Designing a minibinder against an archaeal DUF1893 protein

How do you cover an exposed aromatic patch while also satisfying the charged side chains and backbone groups around it? That is the problem posed by this site on the DUF1893 domain-containing protein from unclassified Theionarchaea, where a phenylalanine-bearing helix lies between a strand and a second helix rich in basic residues. All structures and binding outcomes here are computed predictions, with no experiments behind them.

The target sequence, possibly one domain of the full protein, is: MYTDLESAKREFKRTKAAFVIVKDEKVVARSAEKGVAPFFFAANGLGEQVKNASLADKIVGKAVALLTVNSQMISVYTPLISDPAVKVLNDYNIYWEADQIVAMILNRNKDDQCPIEKMVTACDTPEEAFSILKRKFRG

The starting binder, 73 residues long, is: NEDDEERRARLKQRLFEQGLAIARRYFEQAAAGDDDFSELEREMLELAAEAREVGLDDLAEALLRNKRFYFEN

Structure prediction before any mutation:
Amino acid sequence: MYTDLESAKREFKRTKAAFVIVKDEKVVARSAEKGVAPFFFAANGLGEQVKNASLADKIVGKAVALLTVNSQMISVYTPLISDPAVKVLNDYNIYWEADQIVAMILNRNKDDQCPIEKMVTACDTPEEAFSILKRKFRG
Amino acid sequence: NEDDEERRARLKQRLFEQGLAIARRYFEQAAAGDDDFSELEREMLELAAEAREVGLDDLAEALLRNKRFYFEN
Repeated sequence: MYTDLESAKREFKRTKAAFVIVKDEKVVARSAEKGVAPFFFAANGLGEQVKNASLADKIVGKAVALLTVNSQMISVYTPLISDPAVKVLNDYNIYWEADQIVAMILNRNKDDQCPIEKMVTACDTPEEAFSILKRKFRG
Repeated sequence: NEDDEERRARLKQRLFEQGLAIARRYFEQAAAGDDDFSELEREMLELAAEAREVGLDDLAEALLRNKRFYFEN
């Protein structure tokens, strides 16, 4: 059913990547670099090339979920997903699998929410999140 | 054949990773207060040209979209 998702999961685990994007049985992007910025680079550059693609990502919070929707991907696997991300993926009918669900993605000290997650907390649409992250990663 | 496709996929991945490295260097240079990005922009243009030369047109377009984003507003 989700052949590209299974391929993304397999490549993700084999290479210990931070994310892998697969479309039409081909890896279209892979990165070992952590964080939302490398994923944003792939989504911004590839554009229509990731439409209907499948994602395996190490951590899926609301930011990655909204970028996934904005890129029109259709399925996601992650070891760790947050409640806000689940809501986004469900609202937009994106298939997802996760090993663990948490209330929110935390910062390194675990005493506050991740800064990127804070930036997108109030976003209602994928386009709004993309615009906010676009400004963040422009320098 | 499959060998050619595998080689092409590895080349695509290598060039994509070079684009990521340029973007990382952009962020590092911006954080250091150096606002002359002409060398990084030239590197990404050359990378896109390399991708097009070997027939990876979709990758070349992705690199040019990122070049415009990072260096042209």

The binder meets the target through its first and third helices. Binder Phe16, Leu20, Ala23, Asn66 and Tyr70 surround target Phe41, while binder Tyr26 and Phe69 reach the region around target Arg138. Each mutant is made from the running best binder and compared with it.

The first mutant combines aspartate 3 to threonine with lysine 12 to tyrosine. Asp3, in the opening loop, has no lasting target contact, and Lys12, in the first helix, only grazes target Val28. This variant shows improved predicted binding and becomes the running best. Tyr12 lies against target Val28 and hydrogen bonds to its backbone, while Thr3 stays out of contact. A ring with a polar tip suits an exposed strand, so the tyrosine is the likelier contributor, though neither replacement is tested alone.

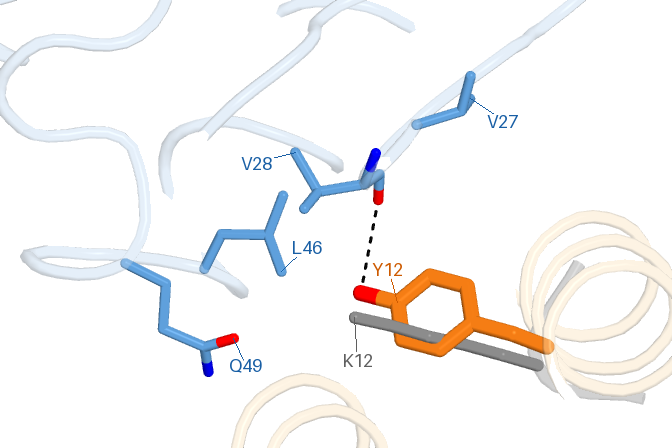
Lysine 12 to tyrosine near target Val27, Val28, Leu46 and Gln49, with the old side chain gray, the new one orange and target residues blue. Only one of the repeated predictions is pictured each time, with dashes for its possible hydrogen bonds; the text counts only contacts that most of the models share.

Next comes leucine 20 to valine with glutamate 61 to histidine. Leu20 rests on target Ser31, Pro38 and Phe41, and Glu61, in the third helix, brushes target Gly45. Given these replacements, the binder is expected to bind far worse, so both are dropped. Val20 no longer reaches target Ser31, His61 has no steady partner, and binder Tyr12 and Gln13 lose their packing along the strand. Valine may be too short here, although the histidine could share the blame.

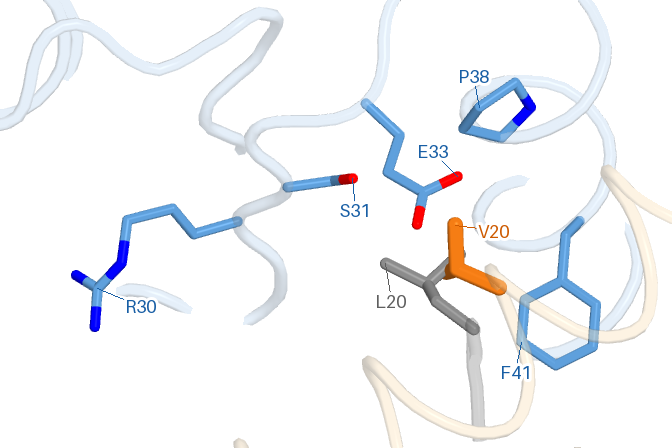
Leucine 20 to valine near target Ser31, Pro38 and Phe41.

Aspartate 58 to leucine changes a third-helix residue that leans on target Gln49 and hydrogen bonds to it through the binder's backbone. Predicted affinity turns out higher, and Leu58 joins the running best. Leucine keeps both interactions, although binder Gln13 loses its hydrogen bond to the backbone of target Arg30. The contacts do not explain the gain. Leucine may favor the helix, or cost less than a carboxylate to shield from water.

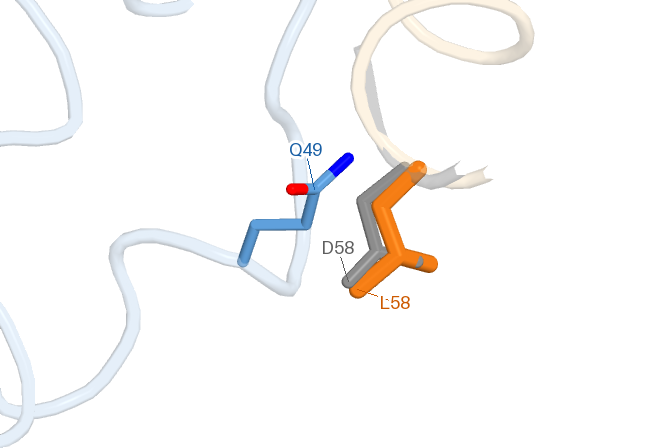
Aspartate 58 to leucine beside target Gln49.

Glutamate 50 to arginine reverses a charge in the second helix, at a position with no regular target contact. The variant shows essentially unchanged predicted binding and is not kept. Arg50 finds no partner either, which probably explains why the charge matters so little.

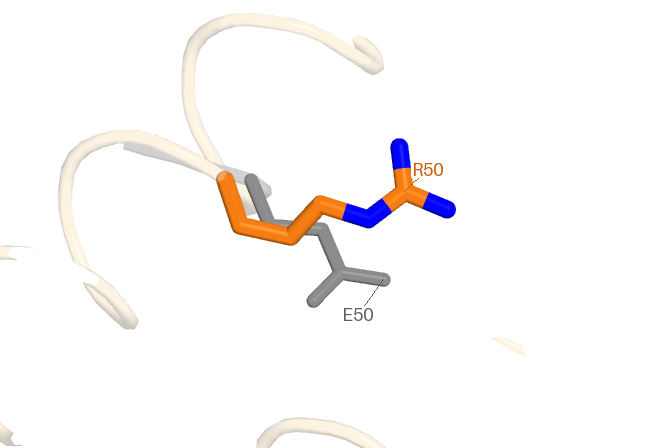
Glutamate 50 to arginine, with no target residue near enough to draw.

Another mutant pairs alanine 21 to serine with asparagine 66 to histidine. Ala21 just reaches target Glu33, whereas Asn66, in the third helix, sits against target Phe41 and hydrogen bonds to its backbone and to target Asn44. With this pair, the binder is predicted to bind far worse, and the running best stands. The mutant cannot be placed reliably on the target, so there are no new contacts to interpret. A bulky imidazole may not fit where the amide did, but its effect cannot be separated from the serine's.

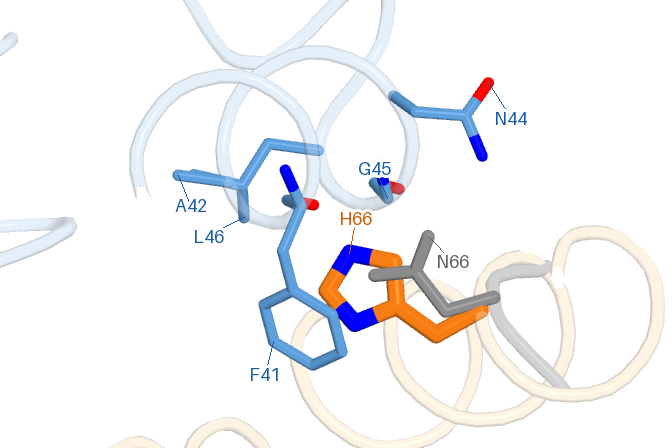
Asparagine 66 to histidine, laid onto the earlier design's pose near target Phe41, Asn44 and Gly45.

Glutamate 72 to glycine removes a side chain from the closing loop, where the backbone of Glu72 hydrogen bonds to target Arg138. Computed affinity comes out higher, so Gly72 is carried forward. Glycine makes no lasting contact, which leaves the gain unexplained by the interface. Perhaps a more flexible tail lets the neighboring helix settle more comfortably.

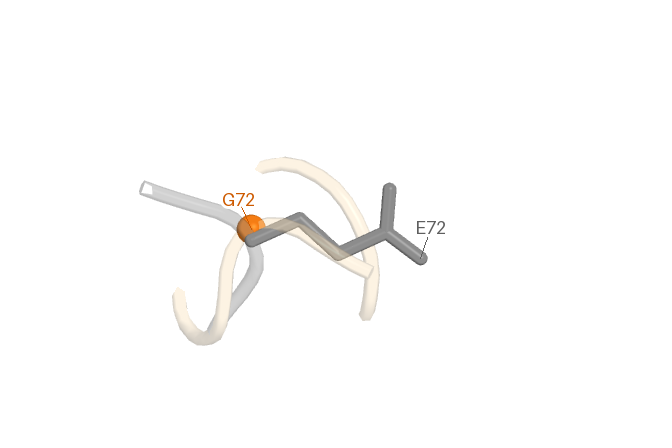
Glutamate 72 to glycine, with no target residue close enough to show.

Now take leucine 20 to phenylalanine with arginine 65 to alanine. Leu20 covers target Ser31, Pro38 and Phe41, and Arg65, in the third helix, lies over target Gly45 and hydrogen bonds to its backbone. This variant shows sharply reduced predicted binding and is set aside. Phe20 keeps target Pro38 and Phe41 but trades Ser31 for Glu33 and Ala37, while Ala65 touches target Gly45 without the hydrogen bond. The larger ring, the missing bond or both could be responsible, and touching more residues evidently does not guarantee a better fit.

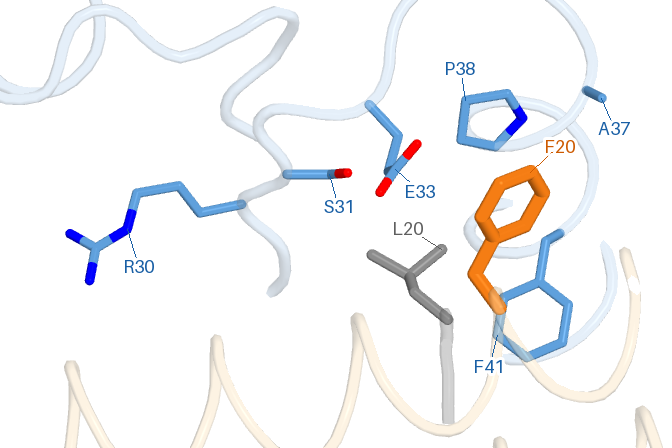
Leucine 20 to phenylalanine among target Ser31, Glu33, Ala37, Pro38 and Phe41.

Asparagine 66 to serine alters only the residue that hydrogen bonds to target Asn44 and the Phe41 backbone. Given serine, the binder is expected to bind far worse, so Asn66 stays. Ser66 makes neither bond and merely skims target Gly45. Binder Phe16 also comes off target Phe41, and binder Leu20 off target Pro38. Serine seems too short to stand in for the amide, whose reach and geometry may hold the surrounding packing in place.

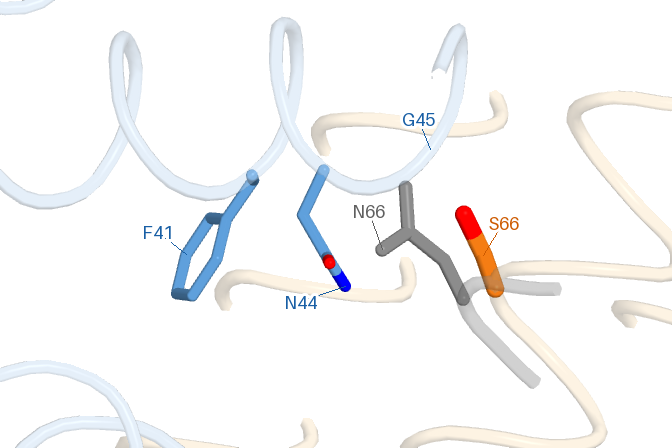
Asparagine 66 to serine near target Phe41, Asn44 and Gly45.

Tyrosine 70 to phenylalanine takes the hydroxyl off a third-helix ring that rests on target Phe41. Predicted affinity turns out much lower, and Tyr70 is retained. Phe70 still meets target Phe41 and the third helix gains contacts at target Asn44 and Gly45, but binder Phe16 and Leu20 lose target Phe41 and Pro38, respectively. The hydroxyl has no evident target partner, so it may act indirectly, through the positioning of the binder's helices.

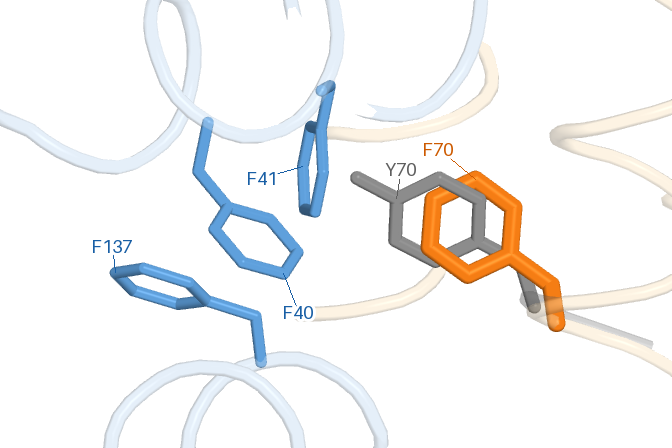
Tyrosine 70 to phenylalanine beside target Phe40, Phe41 and Phe137.

Glutamine 13 to tryptophan replaces a first-helix residue that, in the running best, hydrogen bonds to the backbone of target Val27. The variant shows reduced predicted binding and is discarded. Trp13 spreads along the target strand from Val27 to Arg30 but lacks that bond. Covering backbone polar groups without pairing them probably costs more than the added packing returns.

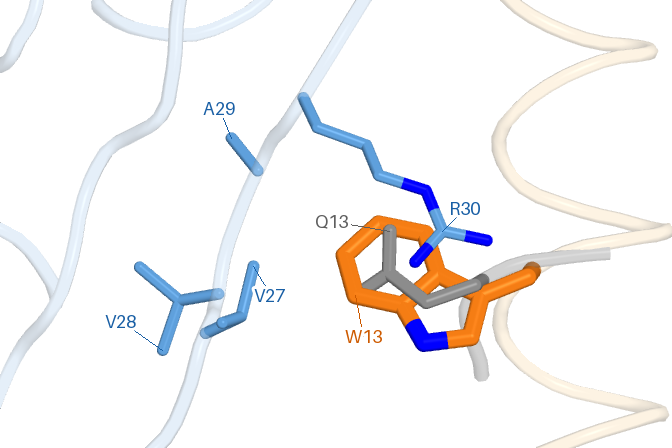
Glutamine 13 to tryptophan along target Val27, Val28, Ala29 and Arg30.

Glutamate 5 to tryptophan falls early in the first helix, where Glu5 forms a salt bridge with target Lys26. With tryptophan there, the binder is predicted to bind about the same, and the running best is unchanged. Trp5 makes no steady contact. The lost bridge was presumably worth little, as is common for ion pairs exposed to water at an interface's edge.

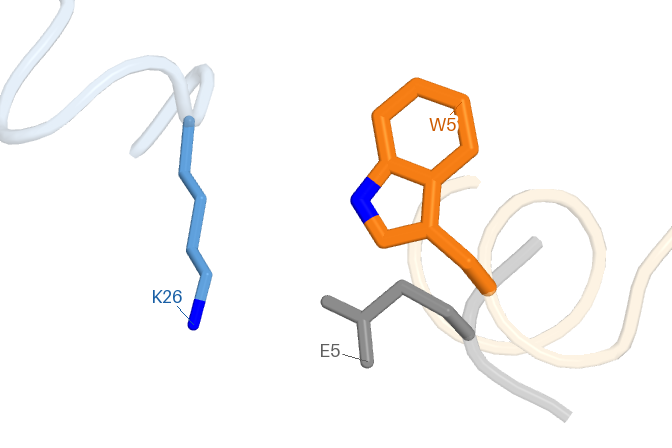
Glutamate 5 to tryptophan near target Lys26.

Leucine 20 to aspartate puts a charge at the position contacting target Ser31, Pro38 and Phe41. Modelled affinity comes out far lower, so Leu20 remains. Asp20 hydrogen bonds to target Ser31 and lies against Glu33, while binder Phe16 and Asn66 lose their packing on target Phe41. The likely trouble is that nonpolar cover is exchanged for a carboxylate beside another acid. With the valine and phenylalanine mutants, this suggests that both leucine's shape and its hydrophobicity matter.

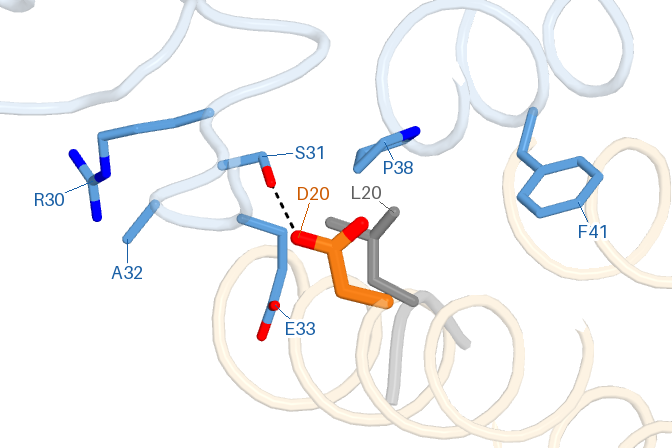
Leucine 20 to aspartate near target Ser31, Glu33, Pro38 and Phe41.

Glycine 19 to leucine adds a side chain where the first helix only lightly touches target Phe41. This variant shows greatly reduced predicted binding and is not kept. No dependable bound arrangement emerges. Although leucine usually suits a helix better, glycine here may leave room for the target's ring or for the binder's own core.

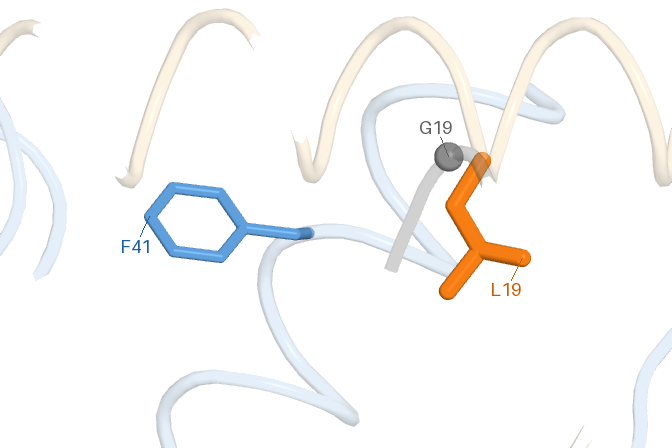
Glycine 19 to leucine beside target Phe41.

Arginine 24 to asparagine changes the first-helix residue that forms a salt bridge with target Glu33. Given asparagine, the binder is expected to bind worse, so Arg24 stays. Asn24 still hydrogen bonds to that glutamate, which suggests that arginine's charge or reach supplies something a short neutral amide cannot.

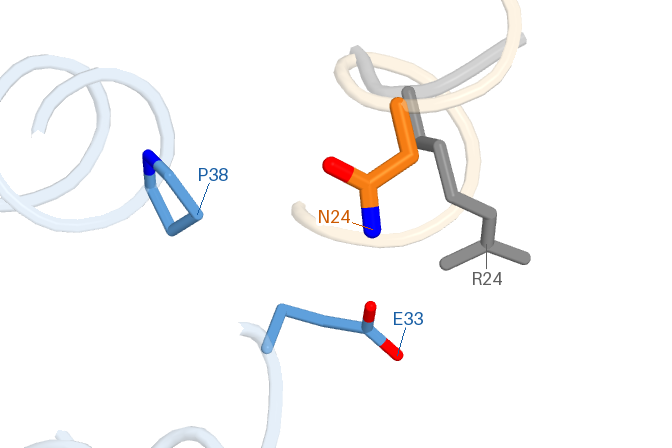
Arginine 24 to asparagine near target Glu33 and Pro38.

Phenylalanine 27 to arginine lies a turn further along that helix, where Phe27 rests against target Phe137. Predicted affinity turns out higher, and this mutant becomes the running best. Arg27 gives up the aromatic contact, lies on target Ala37 and forms a salt bridge with target Glu33. Binder Arg65 also gains a hydrogen bond to the backbone of target Asn44. Arginine plausibly suits this boundary because its stem can cover nonpolar surface while its tip reaches the acid.

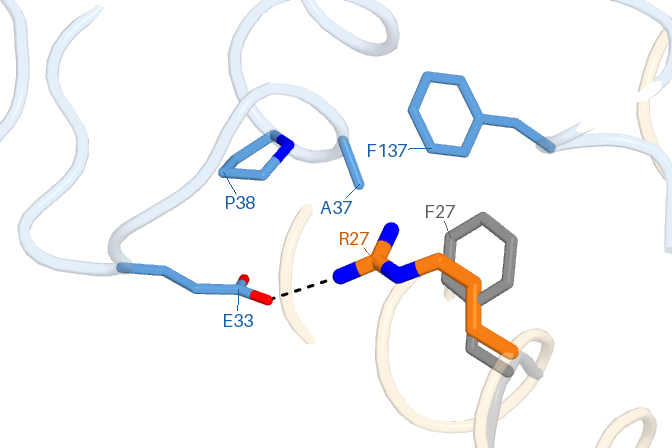
Phenylalanine 27 to arginine among target Glu33, Ala37, Pro38 and Phe137.

Glutamate 61 to aspartate shortens a third-helix side chain that has no consistent target contact in the running best. The variant shows about the same predicted binding, and Glu61 is left in place. Asp61 also stays clear of the target, so the difference in length probably goes unfelt.

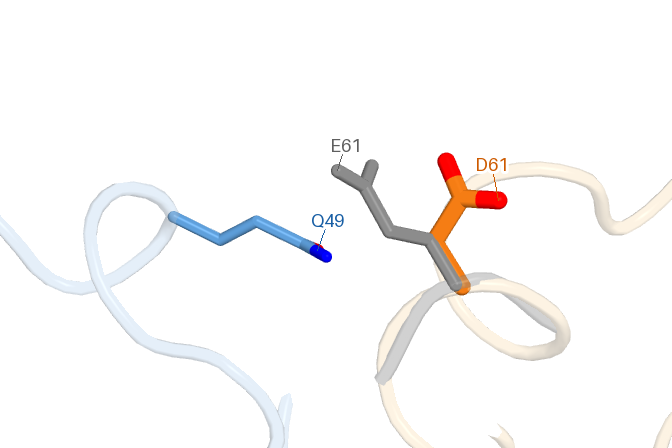
Glutamate 61 to aspartate near target Gln49.

The overall best design carries Thr3, Tyr12, Arg27, Leu58 and Gly72. Its interface is modelled with confidence, and it is predicted to bind far better than the start.

Its sequence is: NETDEERRARLYQRLFEQGLAIARRYREQAAAGDDDFSELEREMLELAAEAREVGLDLLAEALLRNKRFYFGN

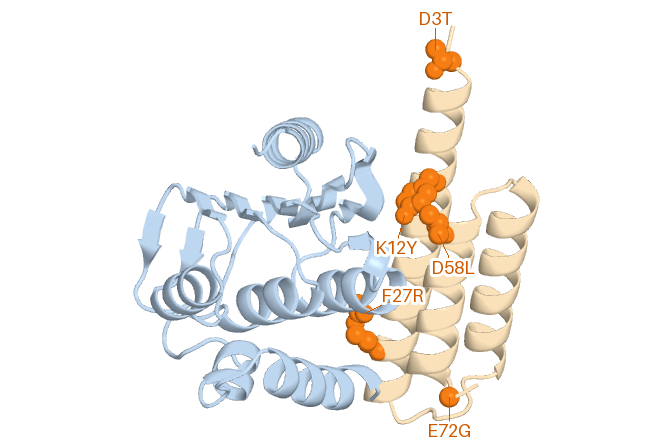
The whole final complex, with the target pale blue, the binder pale orange and side chains that differ from the start as orange spheres.

The predictions favor a closely fitted nonpolar center around target Phe41, built from binder Phe16, Leu20, Ala23, Met44 and Tyr70. They prefer leucine at binder position 20, tyrosine over phenylalanine at 70 and glycine over leucine at 19, with Asn66 hydrogen bonding to the target helix.

Around that center, they favor binder Arg24 and Arg27 facing target Glu33, and Tyr12 and Gln13 along the target strand. The best model also has binder Leu58, Ala62 and Arg65 following the target from Asn44 to Gln49, and binder Tyr26 and Phe69 against target Arg138, though most of these are not tested individually. The replacements tried alone at binder positions 5, 50 and 61 make little predicted difference. What the predictions warn against is resizing the central side chains, putting an acid at position 20, and giving up a well-placed polar interaction at position 13, 24 or 66.